Designing a minibinder against a bacterial DUF3861 domain-containing protein

Target sequence: MNSYSYRVTVEPLTGSKGEPVEATALSFVIKNHDDILAIAERAKGRAGLDEETSTALAISLKMFSEVMLLNRKNPLFENIQGPFRDFIQAFKAAGKTDRAE

Starting binder: NNGENVTEEELEELGEEYKEKWKEEYGEEMTDGEKDFMKYILRKIQEEIDSGKASWTIDEVRELLEMFIDFKIPNN

Modelled complex:
Amino acid sequence: MNSYSYRVTVEPLTGSKGEPVEATALSFVIKNHDDILAIAERAKGRAGLDEETSTALAISLKMFSEVMLLNRKNPLFENIQGPFRDFIQAFKAAGKTDRAE
Amino acid sequence: NNGENVTEEELEELGEEYKEKWKEEYGEEMTDGEKDFMKYILRKIQEEIDSGKASWTIDEVRELLEMFIDFKIPNN
């Protein structure tokens, strides 16, 4: 299967009280059938969210949706499939106000 | 269970059907990556049926393909 491969890195910046930390980053490899970086760029500012929040949301949506699509029969997802489809539709609808940019 | 499971021929027909639904919904062809992903999930379904790990009715496969279409974030 042709797919994009990504290294996702979570680098700690501060602890829970705002103190600086020098902890090791967590890195792992994922695959996705879409160019999720291009999607995140197009989604910046969507639904009135600031750029960092909309980026986190777009990446999270693509990562979660790929997991769900590849594990459709896992009962973990049974009660979230419908609401998630509705959320994706709302996310797309919000993008219509952004595509004029 | 073979009477309830989708057939290999039905999976191929669904693949072609959803390429058309994609074009109707988004006004564009699937990319190579999107086509390869759809082919992969349909093949995975066949493998699960063949191994006895799962059963898949045609309606269950259709629902998965509807999710695949719905999860696309379009370029336009």

All structures and outcomes here are model predictions, and none was measured at the bench.

1. Binder M67 lies against target M68, L69, R72, Q81 and R85, and binder F68 against target H33 and L69. Weaker or stronger: the binder with M to L at position 67 and F to N at position 68? Much weaker, as predicted. No reliable bound structure emerges. A small polar amide is probably poor cover for target L69, though either edit could be responsible.

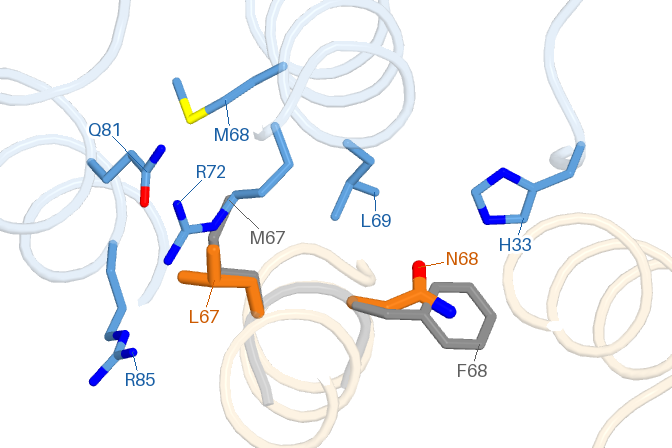
Binder edits M to L at 67 and F to N at 68 beside target H33, M68, L69 and R72, with old side chains gray, new ones orange and target residues blue. The close-ups each come from a single predicted structure, whose polar contacts are dashed; a bond that most other predictions lack is treated as absent in the text.

2. Binder E66 grazes target R85, and the backbone of binder K72 hydrogen-bonds to target K92. Suppose we can only afford variants that improve binding: do E to Q at position 66 and K to L at position 72 qualify? They don't; predicted binding drops sharply. The complex cannot be modelled with confidence. Both edits remove a charge, but the old contacts do little to explain so large a loss.

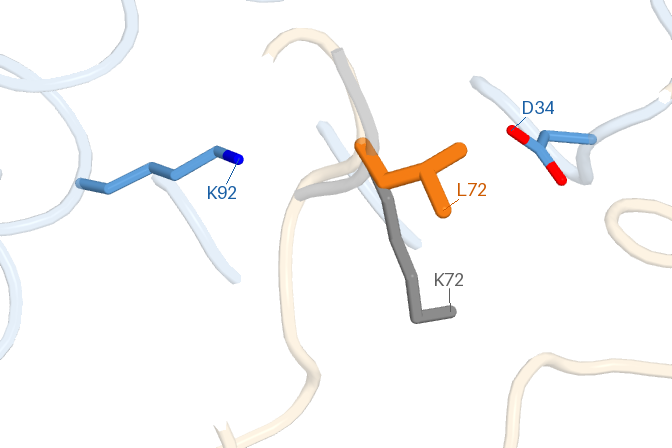
K to L at binder position 72, with target D34 and K92.

3. Binder F37 rests on target M1, H33, E66, L69 and L70, and binder L64 on target L69 and R72. Is this binder improved by F to L at position 37 and L to E at position 64? It appears not; modelled binding worsens greatly. L37 loses target M1 and E66, E64 keeps only R72, and the salt bridge from binder E60 to target K73 disappears. Shrinking one hydrophobic side chain and charging another plausibly loosens the packing around target L69.

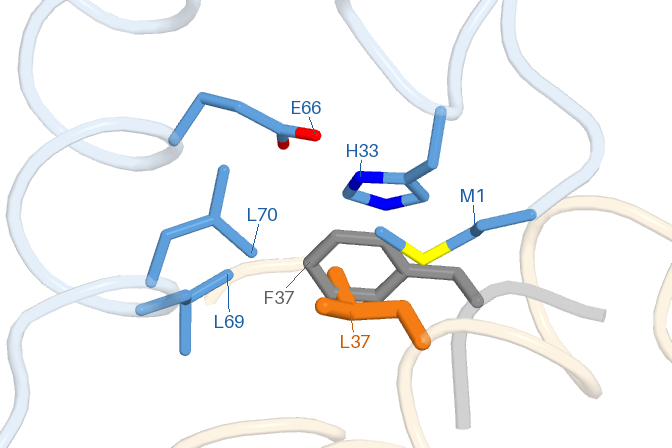
F to L at binder position 37, with target M1, H33, E66, L69 and L70.

4. Binder F71, in the third helix, contacts target S65, M68, L69, F84 and R85. Does F to L at position 71 make the binder weaker or stronger? Neither, by prediction, so F71 stays. Leucine gives up target S65, M68 and R85 but holds L69 and F84 and reaches I88. This largely hydrophobic pocket seems not to require an aromatic ring.

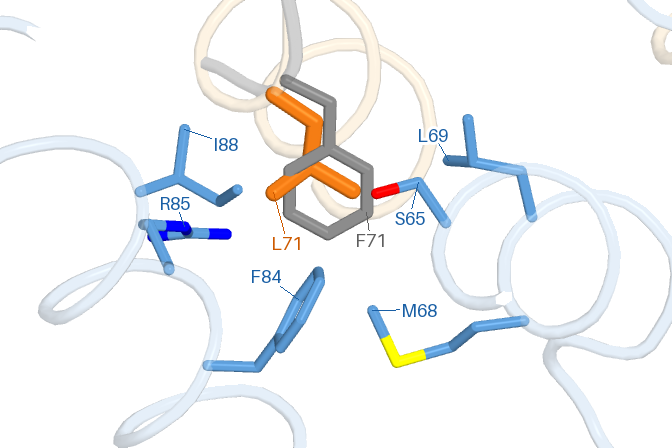
F to L at binder position 71, with target S65, M68, L69, F84, R85 and I88.

5. Binder I69 only brushes target K92. Would I to Q at position 69 earn a place on a budget reserved for better binders? It would; predicted binding goes up, and this becomes the parent sequence. Q69 is just as marginal a neighbor of target K92, so contacts don't explain the gain. Perhaps a polar, helix-friendly residue better suits a spot outside the packed interface.

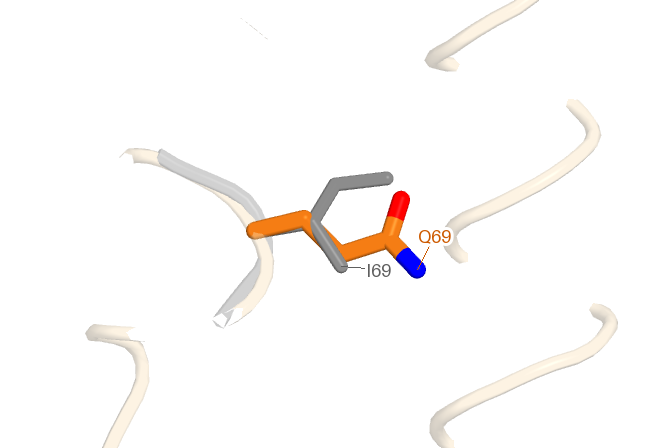
I to Q at binder position 69, with no target residue near enough to draw.

6. Binder E34 sits near target D34, acid beside acid. Is the parent sequence improved by E to Y at position 34? It appears not; computed binding is far worse. Yet Y34 meets target H33 and D34 and hydrogen-bonds to the latter, while binder N75 slips off target R42. The local contacts don't account for the loss, and relieving an apparent repulsion evidently guarantees nothing.

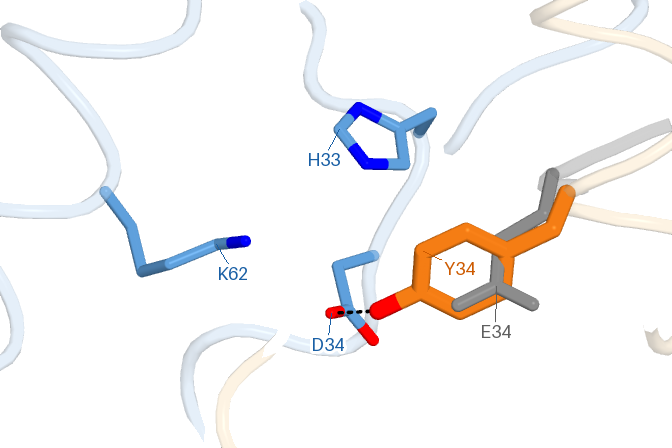
E to Y at binder position 34, with target H33, D34 and K62.

7. In the second helix, binder Y40 covers target M1 and L70, while binder I41 hardly reaches L70. Weaker or stronger with Y to L at position 40 and I to L at position 41? Stronger in the prediction, and both edits join the parent sequence. L40 keeps target L70 but releases M1, and L41 settles against L69 and L70. Leucine favors helices and may fit this hydrophobic patch more closely, though we cannot divide the credit.

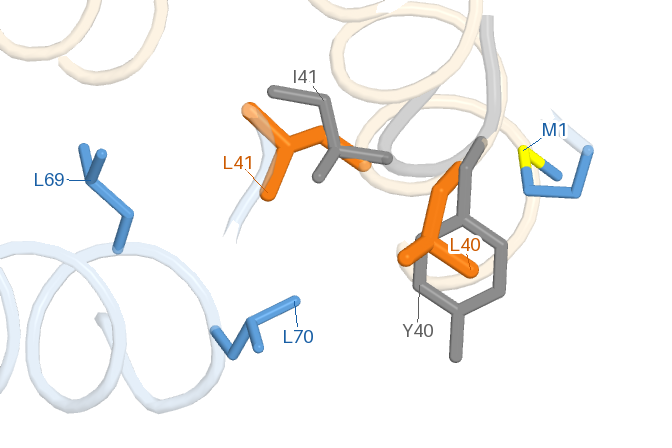
Y to L at binder position 40 and I to L at 41, with target M1, L69 and L70.

8. Binder W56, in a loop, lies along target R72 and K73, and binder M67 now touches target M68, L69, R72 and R85. If only gains are worth paying for, do W to Y at position 56 and M to Y at position 67 qualify? They don't; expected binding goes down. Y56 retains only target K73, and Y67 shifts to Q81, G82 and R85. Leaving target M68, L69 and R72 less covered is the likely cost.

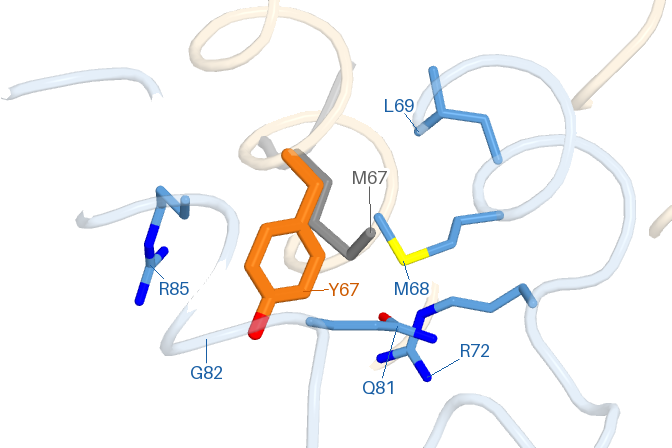
M to Y at binder position 67, with target M68, L69, R72, Q81, G82 and R85.

9. In the parent sequence, binder F37 contacts target H33, E66, L69 and L70. Does F to Y at position 37 improve the binder? It appears not; predicted binding falls steeply. Y37 loses target L69, and binder L40 and L41 both come away from target L70. The only addition is a hydroxyl, which suggests a snug site with little tolerance for extra bulk or polarity.

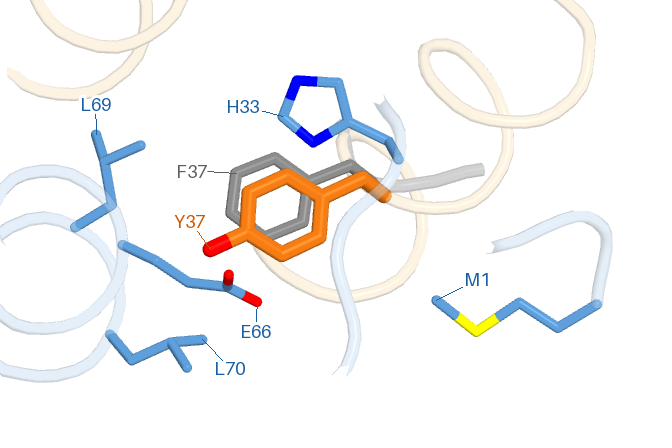
F to Y at binder position 37, with target M1, H33, E66, L69 and L70.

10. In the binder's tail, the K72 backbone bonds to target K92, and I73 nestles against target I39 and F91. Weaker or stronger after K to R at position 72 and I to P at position 73? Weaker, the model predicts. R72 preserves the backbone bond, but P73 trades target F91 for D34. The tail gains contact with target R46 as binder P74 and N75 lose their hydrogen bonds to R42. Proline's constrained backbone may be redirecting it.

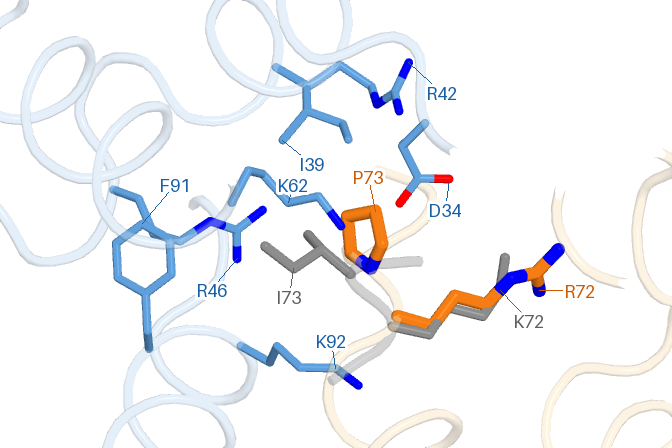
K to R at binder position 72 and I to P at 73, with target D34, I39, R42, R46, F91 and K92.

11. Binder D70 forms a salt bridge with target R85 and backbone hydrogen bonds with Q89 and K92; the binder's K72 backbone also holds target K92. Do D to S at position 70 and K to R at position 72 merit a budget meant for improvements? They don't; predicted binding is flat, and neither is kept. S70 hydrogen-bonds to target R85 and those backbone bonds survive, which may be enough. The tail's hydrogen bonds to target R42 vanish here too, so losing them need not be costly.

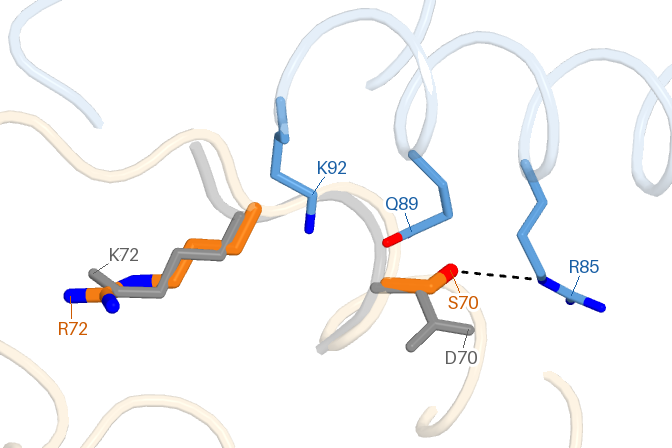
D to S at binder position 70 and K to R at 72, with target R85, Q89 and K92.

12. Binder Y26 hydrogen-bonds to target K92, while binder D36 touches target M1 and bonds to both the backbone and side chain of N2. Is this binder improved by Y to Q at position 26 and D to T at position 36? It appears not; modelled binding worsens. Q26 has no lasting target contact, and T36 touches target M1 and N2 without hydrogen bonding. Either lost polar anchor could be the reason.

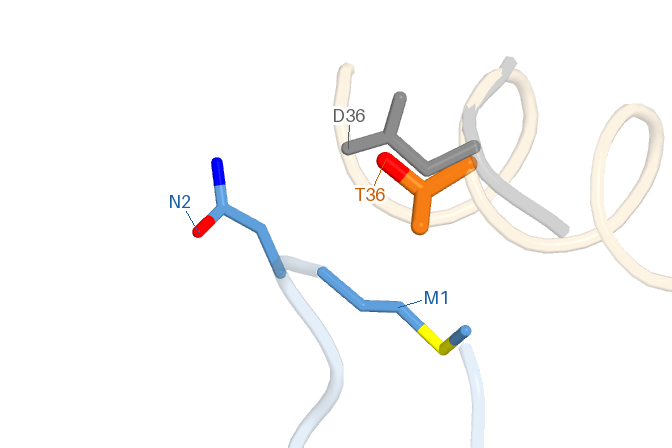
D to T at binder position 36, with target M1 and N2.

13. Binder F37 sits on target H33, E66, L69 and L70, and binder N75 touches and hydrogen-bonds to target R42. Weaker or stronger with F to T at position 37 and N to W at position 75? Far weaker, by prediction. The model finds no trustworthy placement for the binder. Threonine is probably too small and polar to stand in for the ring, although the bulky tryptophan may contribute.

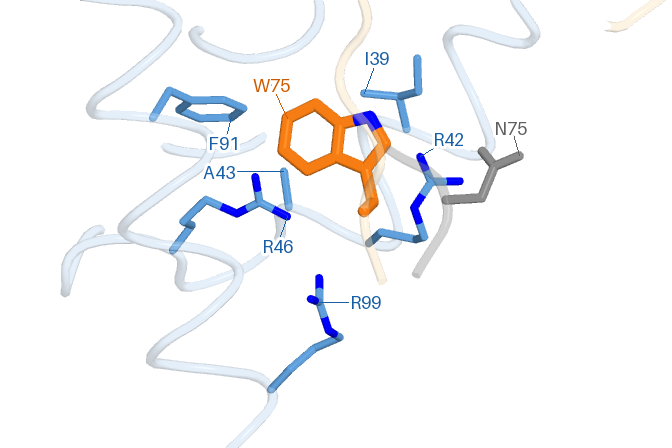
N to W at binder position 75, laid onto the parent sequence's pose, with target I39, R42, A43, R46, F91 and R99.

14. Binder L64 touches target L69 and R72, and binder I73 touches target I39 and F91. Paying only for tighter binding, would we buy L to F at position 64 and I to T at position 73? We would not; predicted binding falls a long way. F64 keeps the same partners, but nearby binder M67 loses target M68 and L69, and T73 loses target F91. Crowding at one site and reduced hydrophobic contact at the other are both plausible.

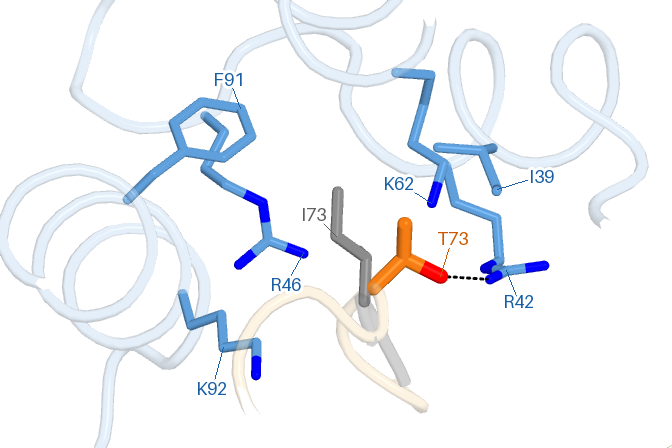
I to T at binder position 73, with target I39, R42, K62, F91 and K92.

15. Binder D70 pairs its charge with target R85, and its backbone bonds to target Q89 and K92. Is the binder improved by D to Y at position 70? It appears not; computed binding worsens. Y70 lies against target R85 and Q89 and hydrogen-bonds to Q89 and K92, but the salt bridge is gone. Since the serine candidate held level, the trouble may be a large ring that offers R85 no polar partner.

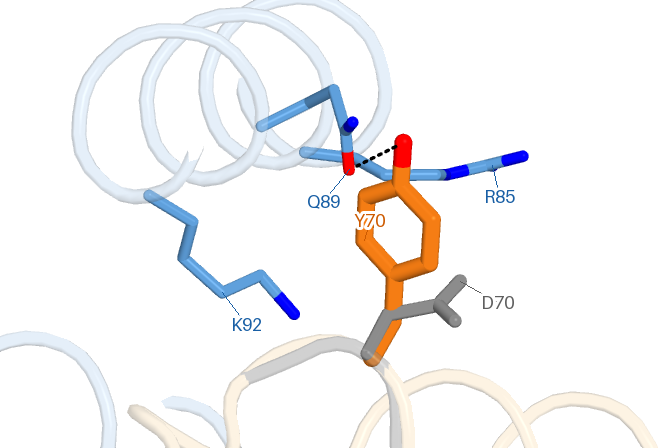
D to Y at binder position 70, with target R85, Q89 and K92.

16. Binder G33 just skims target N2 and H33, while binder N75 hydrogen-bonds to target R42. Weaker or stronger with G to Q at position 33 and N to D at position 75? Stronger, as modelled, and the parent sequence takes both. Q33 rests on target N2 and Y4, D75 makes a salt bridge with R42, and the backbone of binder F71 gains a hydrogen bond to target K62. Added packing, a steadier helix and charge pairing could each help.

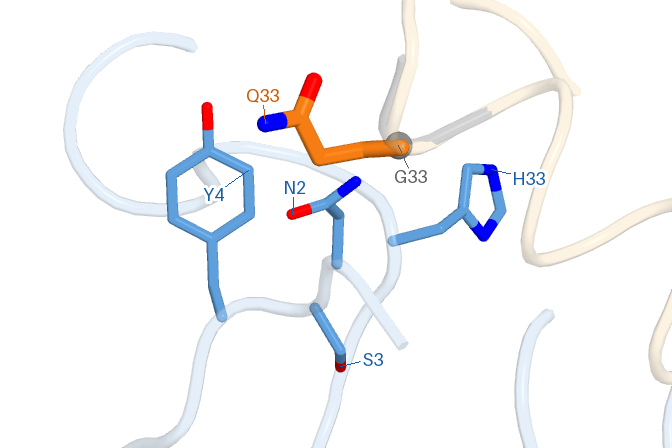
G to Q at binder position 33, with target N2, S3, Y4 and H33.

17. Binder Q33 lies against target N2 and Y4, and binder D36 touches target M1 and hydrogen-bonds to N2. Do Q to G at position 33 and D to E at position 36 qualify for our gains-only budget? They don't; predicted binding goes down. G33 makes only a backbone bond to target S3, and E36 scarcely reaches M1. Glutamate keeps the charge but may be too long to bond with target N2, and the glutamine's packing is lost as well.

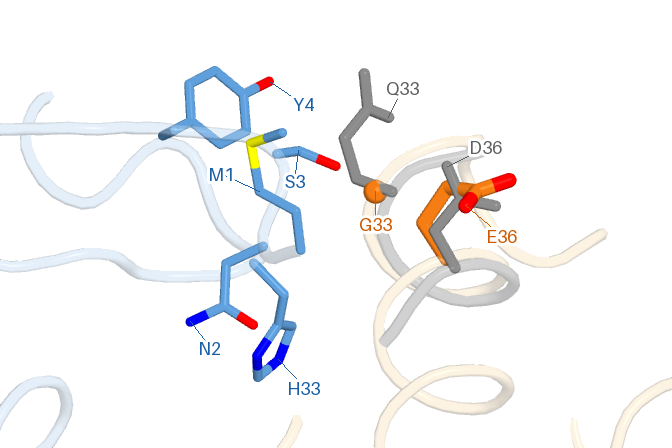
Q to G at binder position 33 and D to E at 36, with target M1, N2, S3, Y4 and H33.

18. Binder K53, in a loop, has no consistent contact with the target. Is this binder improved by K to E at position 53? It appears not; predicted binding is essentially unchanged, so K53 stays. E53 also stays clear of the target, which probably explains why reversing the charge matters so little.

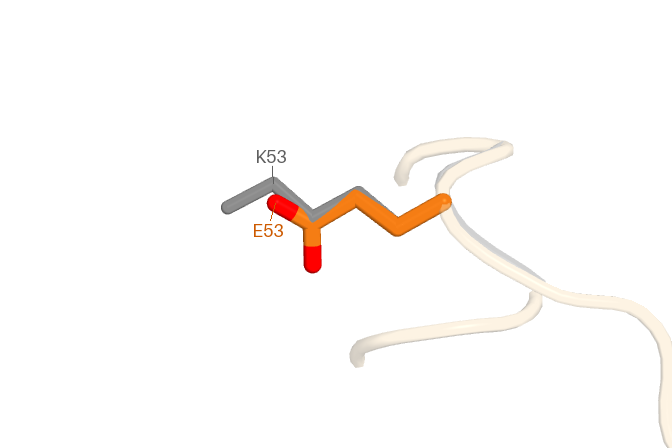
K to E at binder position 53, with no target residue near enough to draw.

The best design overall is candidate 16, carrying Q33, L40, L41, Q69 and D75. It has a confidently modelled interface and is predicted to bind far better than the starting binder.

Final binder: NNGENVTEEELEELGEEYKEKWKEEYGEEMTDQEKDFMKLLLRKIQEEIDSGKASWTIDEVRELLEMFQDFKIPDN

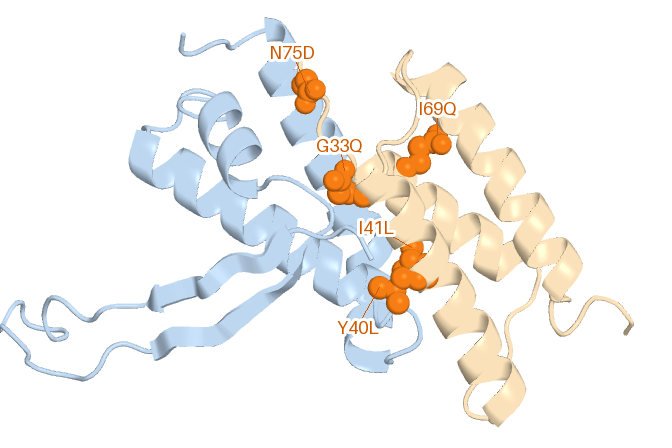
The whole final complex, with the target pale blue, the binder pale orange and side chains that differ from the start as orange spheres.

So what does this target want? The predictions favor close hydrophobic cover of target M68, L69 and L70, supplied by binder F37, L40, L41, L64, M67, F68 and F71. Position 37 looks especially demanding, since every candidate that replaces its phenylalanine fares far worse, whereas position 71 accepts leucine. In the tail, they favor keeping binder I73 against target I39 and F91.

Around that core, the predictions favor acids facing the target's basic residues: binder E60 with K73, E63 with R72, D70 with R85 and D75 with R42, although a small hydrogen-bonding serine appears adequate at 70. They also favor binder Q33 and the short D36 at the target's N-terminus, W56 along target R72 and K73, Y26 near target K92, and glutamine at the peripheral position 69. Many of these preferences come from paired edits or untested contacts and remain tentative.

The clearest edits to avoid are tyrosines at binder positions 34, 37 and 70, each predicted to weaken binding on its own. Paired edits also caution against polar residues or extra bulk in the hydrophobic core, and against proline or threonine at position 73.